The binder covers a surface of a bacterial antibiotic biosynthesis monooxygenase where a helical stretch lies beside β-strands. The patch is largely hydrophobic, with charged residues and a loop along one edge.

The target sequence: MTAYNVVRMRVKEGREQDFIDRNWQVDPELMKGLKRISIVSTGDRNYCLIGEWEDAEAIAGAGPIMISALDTFRDTLEDLGLGTGVTEAMSGEAVIVGYGKGESP

The starting binder, a 77-residue minibinder: SMSIPDQVEKFLEKKSDKEDVYFLLSFAVNGVDVVDRMAKFFKKRGDKEMVDITVDYYIKNAPNPTDEDIEMLEKLR

The predicted pose of the binder on its target:
Amino acid sequence: MTAYNVVRMRVKEGREQDFIDRNWQVDPELMKGLKRISIVSTGDRNYCLIGEWEDAEAIAGAGPIMISALDTFRDTLEDLGLGTGVTEAMSGEAVIVGYGKGESP
Amino acid sequence: SMSIPDQVEKFLEKKSDKEDVYFLLSFAVNGVDVVDRMAKFFKKRGDKEMVDITVDYYIKNAPNPTDEDIEMLEKLR
Repeated sequence: MTAYNVVRMRVKEGREQDFIDRNWQVDPELMKGLKRISIVSTGDRNYCLIGEWEDAEAIAGAGPIMISALDTFRDTLEDLGLGTGVTEAMSGEAVIVGYGKGESP
Repeated sequence: SMSIPDQVEKFLEKKSDKEDVYFLLSFAVNGVDVVDRMAKFFKKRGDKEMVDITVDYYIKNAPNPTDEDIEMLEKLR
């Protein structure tokens, strides 16, 4: 079953262009089971990275390579004040999958 | 080739600060064998705080934890 991860981040004032320029320059061959990454602007310097993966097993092992990606732009991020540093991250399997018009599985 | 728990343990040997562990756990929560290996890594180091963080994270965030898996992890702290 397709699985997803979400990483919420807030970019430091004045650093958004640097964040965008550096983001997601990881070799896709290193991301076993990754189908797609999107980085979404949600306002007030907030961004969400959304990863789509083949299954939960692929996500379970993805941490090390995802940290390598994070390290390329980590210094552009603010501490979120949650006790977990510059990211708020979660993941899991899809329980419902819907397809848009003109898209097929 | 190395198993996923072996790969994560090898990574922790190089980088294991608290922020990175939380980030790793957000992925590893999908595989109890990975979380178990992470907790065992910190237990071998005598790092009680990181064992507690790792076990607490799984209990709070795992989508469908079993009593057996929770008991296995609880034995580590």

All structures and outcomes here come from computation, and no affinity has been measured. Each mutant is compared with the parent, the best design so far.

At the start, the binder's second helix lays F23, L24 and F27 across the target's hydrophobic patch, which includes I59, P64, M66 and I67. F11 joins them from the binder's first helix, while its K15 and D20 form salt bridges with the target's D71 and R74.

## Position 30

What does N to R at position 30, in the loop after the binder's second helix, do? It is predicted to be harmless, with no clear gain. N30 rests against the target's I59 and A60 and hydrogen-bonds to S91. The longer arginine keeps these contacts and adds A56, G92 and the S91 backbone, so more contacts need not mean a better design. The parent stays.

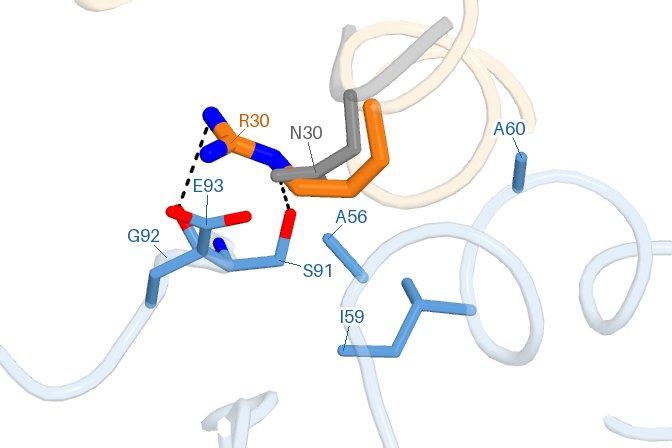
N to R at position 30 beside the target's A56, I59, A60 and S91, with the old side chain gray, the new one orange and target residues blue. Here and below, any dashes link polar atoms that lie close in one sampled model; a bond that most other predictions lack is treated as absent in the text.

## Position 23

How does F to T at position 23, in the second helix, fare? Affinity is expected to stay about the same. The ring touches the target's V7, M66, I67, L70, T87 and A89, whereas threonine reaches only I67. New contacts from the binder's I4 and F27 to the target's A60 may compensate. The parent keeps F23.

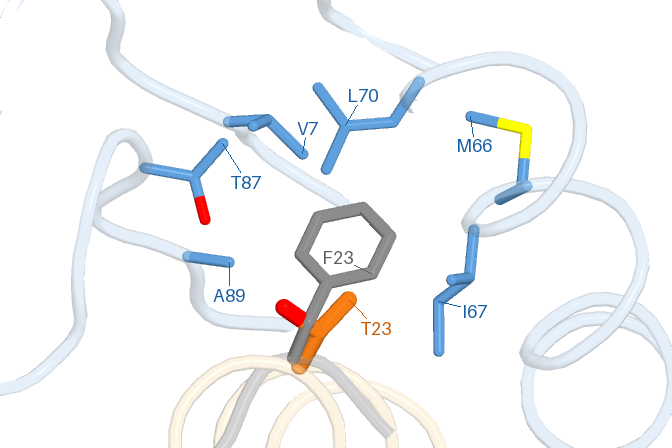
F to T at position 23, with the target's V7, M66, I67, L70, T87 and A89.

## Positions 11, 23 and 30

What if F to M at position 11, F to K at position 23 and N to L at position 30 come together? They are predicted to diminish binding severely and are dropped. No reliable bound arrangement emerges, so new contacts cannot be described. Lysine may put a charge in the greasy site F23 occupied, and leucine cannot supply N30's side-chain hydrogen bond to the target's S91, but neither effect is isolated.

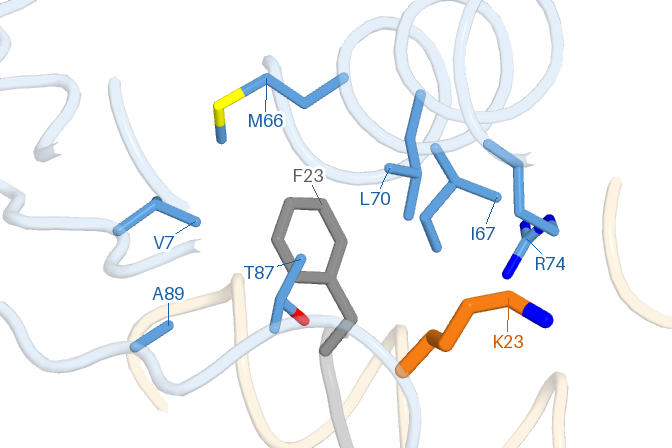
F to K at position 23, with target residues including V7, M66, I67 and R74.

## Position 34

Does V to L at position 34, in the third helix, matter? Predicted binding is essentially unchanged. Valine only grazes the target's A60. Leucine settles against it, but the binder's N30 loses its own contact there, which may make this an even trade. The mutation is not kept.

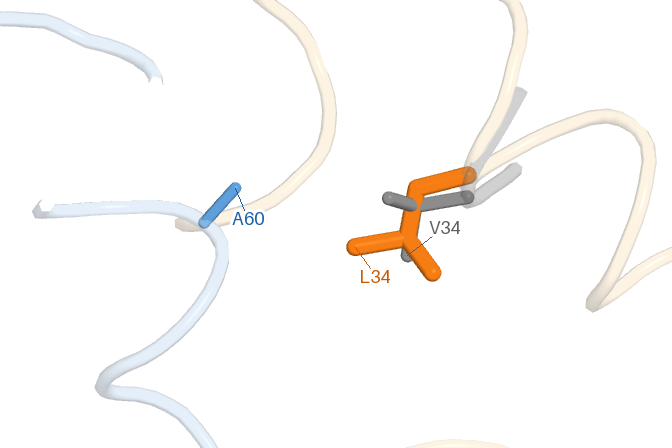
V to L at position 34, next to the target's A60.

## Positions 22, 30 and 57

How does the binder take Y to L at position 22, N to A at position 30 and Y to R at position 57? The set is expected to reduce affinity, and the parent stands. L22 still meets the target's T84, and binder position 57, in the fourth helix, hardly reaches the target with either side chain. A30 gives up the hydrogen bond to the target's S91 and most of its packing, making it a plausible but unproven cause.

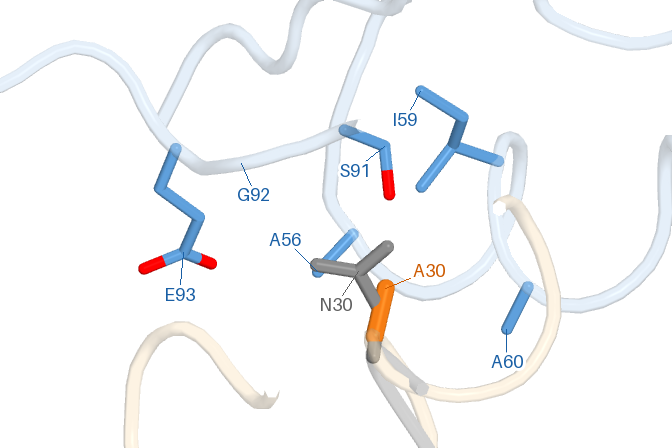
N to A at position 30, with the target's A56, I59, A60 and S91.

## Position 26

What comes of S to A at position 26, in the second helix? It is predicted to boost binding, and this mutant becomes the parent. Both residues sit against the target's A89 and make a backbone hydrogen bond to S91. Alanine favors helices and presents no hydroxyl to a nonpolar neighbor, which may improve the fit. Elsewhere, the binder's I4 and F27 gain contacts with the target's A60, and F27 reaches V7.

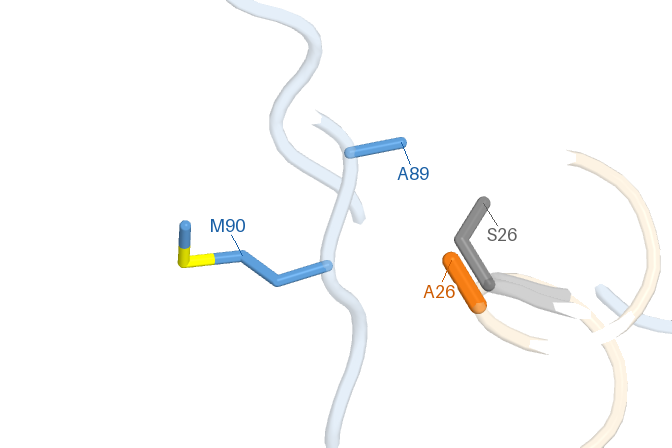
S to A at position 26, beside the target's A89 and M90.

## Position 31

And G to V at position 31, in the loop after the second helix? This is expected to enhance affinity and is carried forward. Glycine has no lasting contact with the target, while valine nestles against A56, E57 and A60. A compact hydrophobic side chain seems to cover previously unused helix surface, although the binder's F23 loses touch with the target's A89.

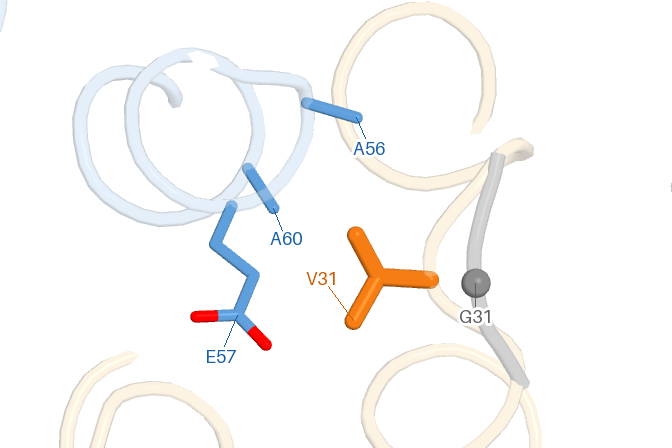
G to V at position 31, with the target's A56, E57 and A60.

## Position 24

What is the effect of L to F at position 24, in the second helix? The prediction is that it is harmful, so leucine stays. Both side chains lie on the target's G63, P64 and I67, and the binder's F27 loses its contact with the target's A62. The contacts explain little, though a rigid ring may fit this spot less comfortably.

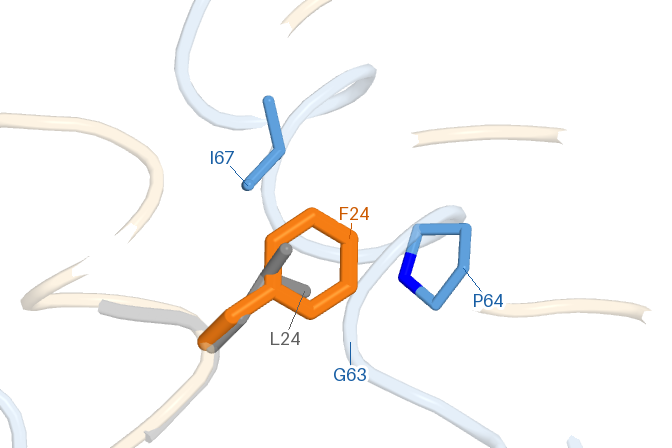
L to F at position 24, against the target's G63, P64 and I67.

## Position 7

Does Q to I at position 7, in the first helix, change anything? It is predicted to be neutral and is not adopted here. Glutamine brushes the target's G61, and isoleucine brushes G61 and P64. The position probably lies too far out for added hydrophobicity to count.

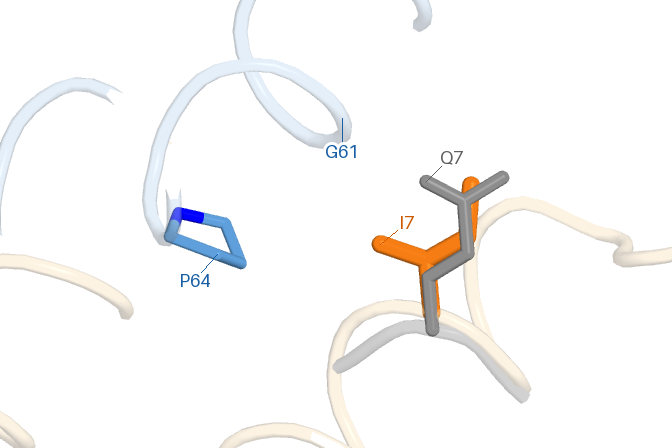
Q to I at position 7, near the target's G61 and P64.

## Positions 19, 22 and 26

What follows from E to W at position 19, Y to Q at position 22 and A to N at position 26, all in the second helix? Affinity is expected to fall sharply, and the parent is retained. W19 removes a like-charge pairing with the target's D79 and lies on G83 and T84, which Q22 only skims. N26 adds contact with the target's M90 and a hydrogen bond to the A89 backbone, but the binder's N30 loses its bond to the S91 backbone. Crowding at position 26 is one possible cause.

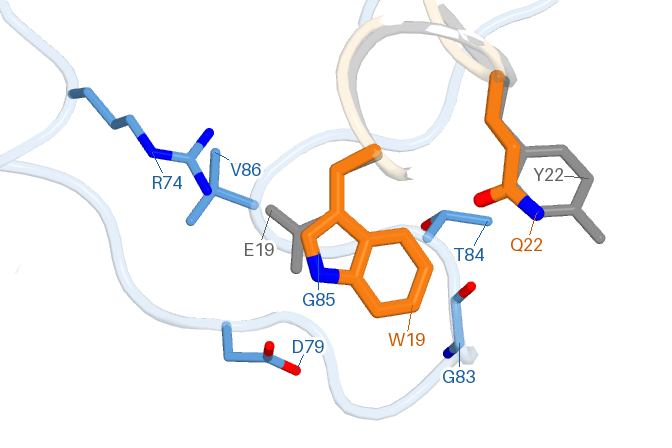
E to W at position 19 and Y to Q at position 22, with the target's D79, G83, T84 and G85.

## Positions 11, 22 and 23

How about F to M at position 11, Y to K at position 22 and F to L at position 23? Together they are predicted to diminish binding and are set aside. M11 keeps the target's P64 and I67, K22 trades packing on T84 for a hydrogen bond to the G83 backbone, and L23 loses V7 and M66. Since threonine was tolerated at position 23 in an earlier parent, the smaller side chain there is not a sure explanation.

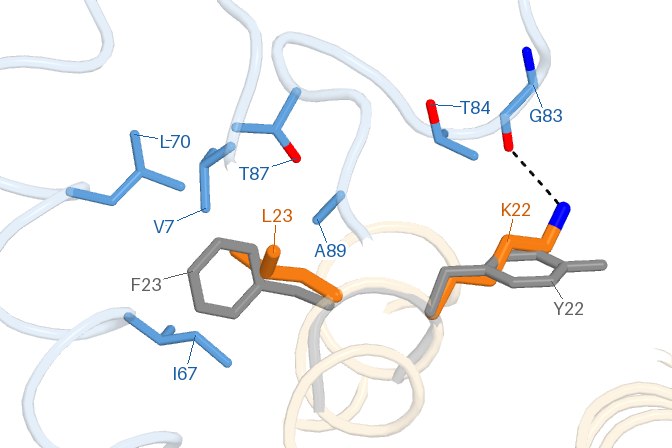
F to L at position 23 and Y to K at position 22, with the target's V7, I67, G83, T84 and T87.

## Positions 20, 22 and 26

What happens with D to N at position 20, Y to F at position 22 and A to M at position 26? The mutant is expected to reduce affinity greatly and goes no further. N20 still touches the target's I67 but cannot form the salt bridge with R74. F22 and M26 keep their predecessors' contacts with the target's T84, A89 and S91. The missing charge pair and the bulk at position 26 are both suspects.

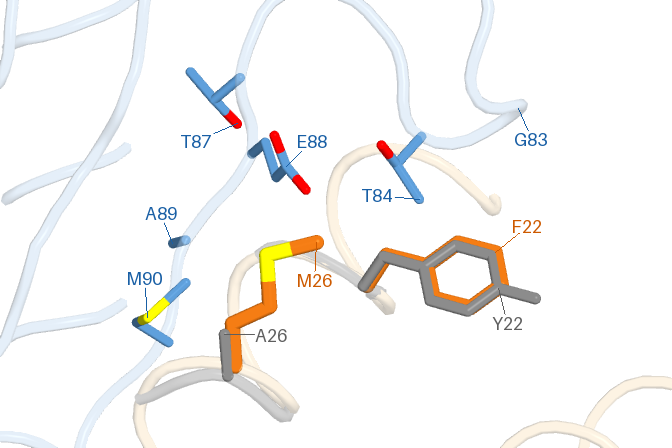
A to M at position 26 and Y to F at position 22, with the target's G83, T84, A89 and M90.

## Positions 7, 15 and 27

Where do Q to I at position 7, K to R at position 15 and F to Q at position 27 lead? They are predicted to be helpful, and all three enter the new parent. I7 remains peripheral, and R15, in the loop between the first two helices, preserves the salt bridge with the target's D71. Q27 has fewer packing partners than the ring but keeps the target's I59 and M66 and hydrogen-bonds to N5, perhaps satisfying a polar group amid nonpolar ones. The mutation at position 7 was neutral alone, which points toward the other two without separating them.

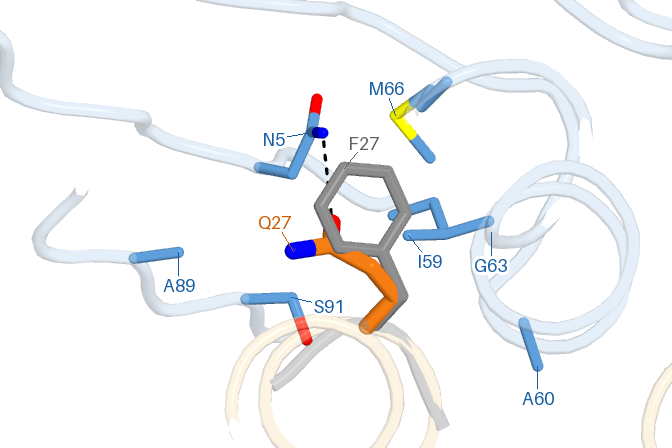
F to Q at position 27, with the target's N5, I59 and M66.

## Position 26 again

What does A to I at position 26 bring? It is expected to reduce affinity, so alanine remains. Isoleucine keeps the target's A89 and adds M90, but the binder's N30 loses both hydrogen bonds to S91, and its F23 loses contact with A89. The branched side chain probably holds the helix away from the target's strand.

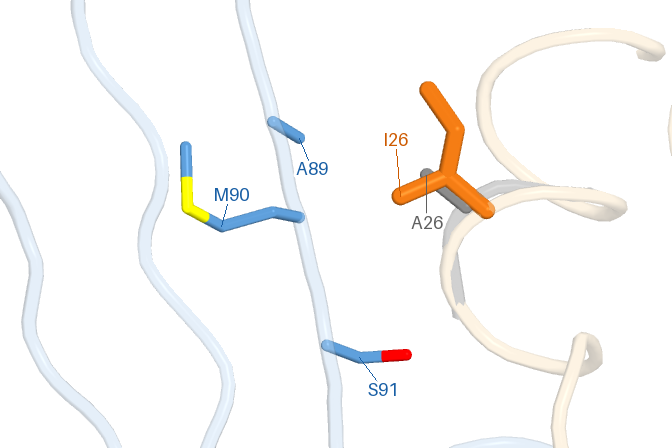
A to I at position 26, beside the target's A89, M90 and S91.

## Positions 7, 8 and 27

How do I to L at position 7, V to W at position 8 and Q to H at position 27 play out? The combination is predicted to be harmful, leaving the parent in place. L7 is as marginal as I7. W8, in the first helix, turns glancing contacts with the target's A60 and P64 into packing and hydrogen-bonds to the A60 backbone. H27 keeps the bond to the target's N5 and the packing on I59 and M66. These contacts do not account for the decline.

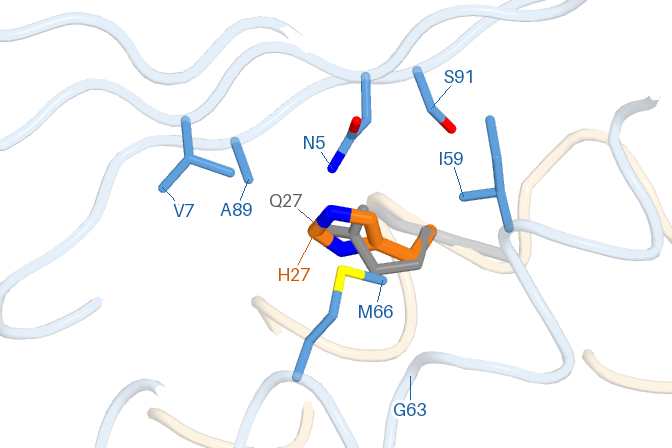
Q to H at position 27, with the target's N5, V7, I59 and M66.

## Positions 7, 30 and 34

What about I to W at position 7, N to S at position 30 and V to S at position 34? Binding is predicted to diminish, and none is kept. W7 lies on the target's P64, while the binder's I4 loses E57, A60 and G61. S30 lacks both hydrogen bonds to the target's S91, and S34, like valine, scarcely meets A60. Either the lost packing or the lost bonds could be responsible.

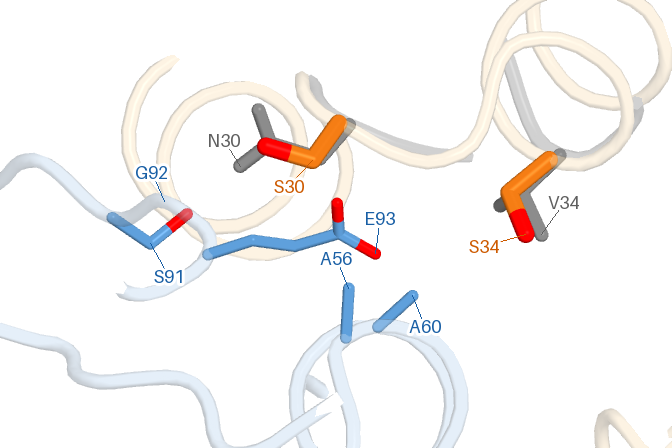
N to S at position 30 and V to S at position 34, with the target's A56, A60 and S91.

## Position 22

Does Y to N at position 22 shift the balance? It is predicted to be harmless but no improvement, so tyrosine stays. Asparagine still rests on the target's T84, and the binder's E19 gains a salt bridge with R74 and a hydrogen bond to the V86 backbone. An aromatic ring appears dispensable at this edge.

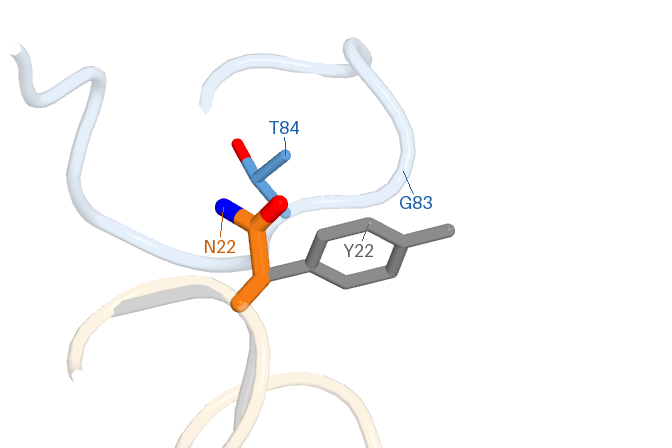
Y to N at position 22, near the target's G83 and T84.

## The design and its target

The best design overall combines Q to I at position 7, K to R at position 15, S to A at position 26, F to Q at position 27 and G to V at position 31. Its modelled interface is confident, and it is expected to bind far better than the start.

Its sequence: SMSIPDIVEKFLEKRSDKEDVYFLLAQAVNVVDVVDRMAKFFKKRGDKEMVDITVDYYIKNAPNPTDEDIEMLEKLR

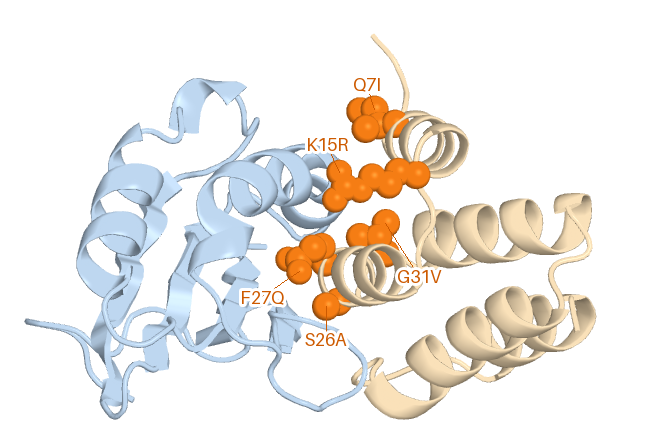
The final complex, with the target pale blue, the binder pale orange and side chains that differ from the start shown as orange spheres.

The predictions favor a hydrophobic center, with the binder's F11, F23 and L24 covering the target's P64, M66 and I67. Position 23 can shrink to threonine, but leucine is preferred to phenylalanine at 24. The clearest preferences are for alanine at 26, against the target's A89, and valine at 31, against A56, E57 and A60. Binder positions 7, 22 and 34 each accept a substitution with little effect.

Around that center, the favored design has glutamine at 27 facing the target's N5, a residue at 30 that hydrogen-bonds to S91, and a positive 15 and negative 20 opposite D71 and R74, though this evidence comes mostly from combined mutations. The predictions argue against bulk at 26, against giving up the bonds to the target's S91 or R74, and against choosing a larger side chain merely because it touches more of the target.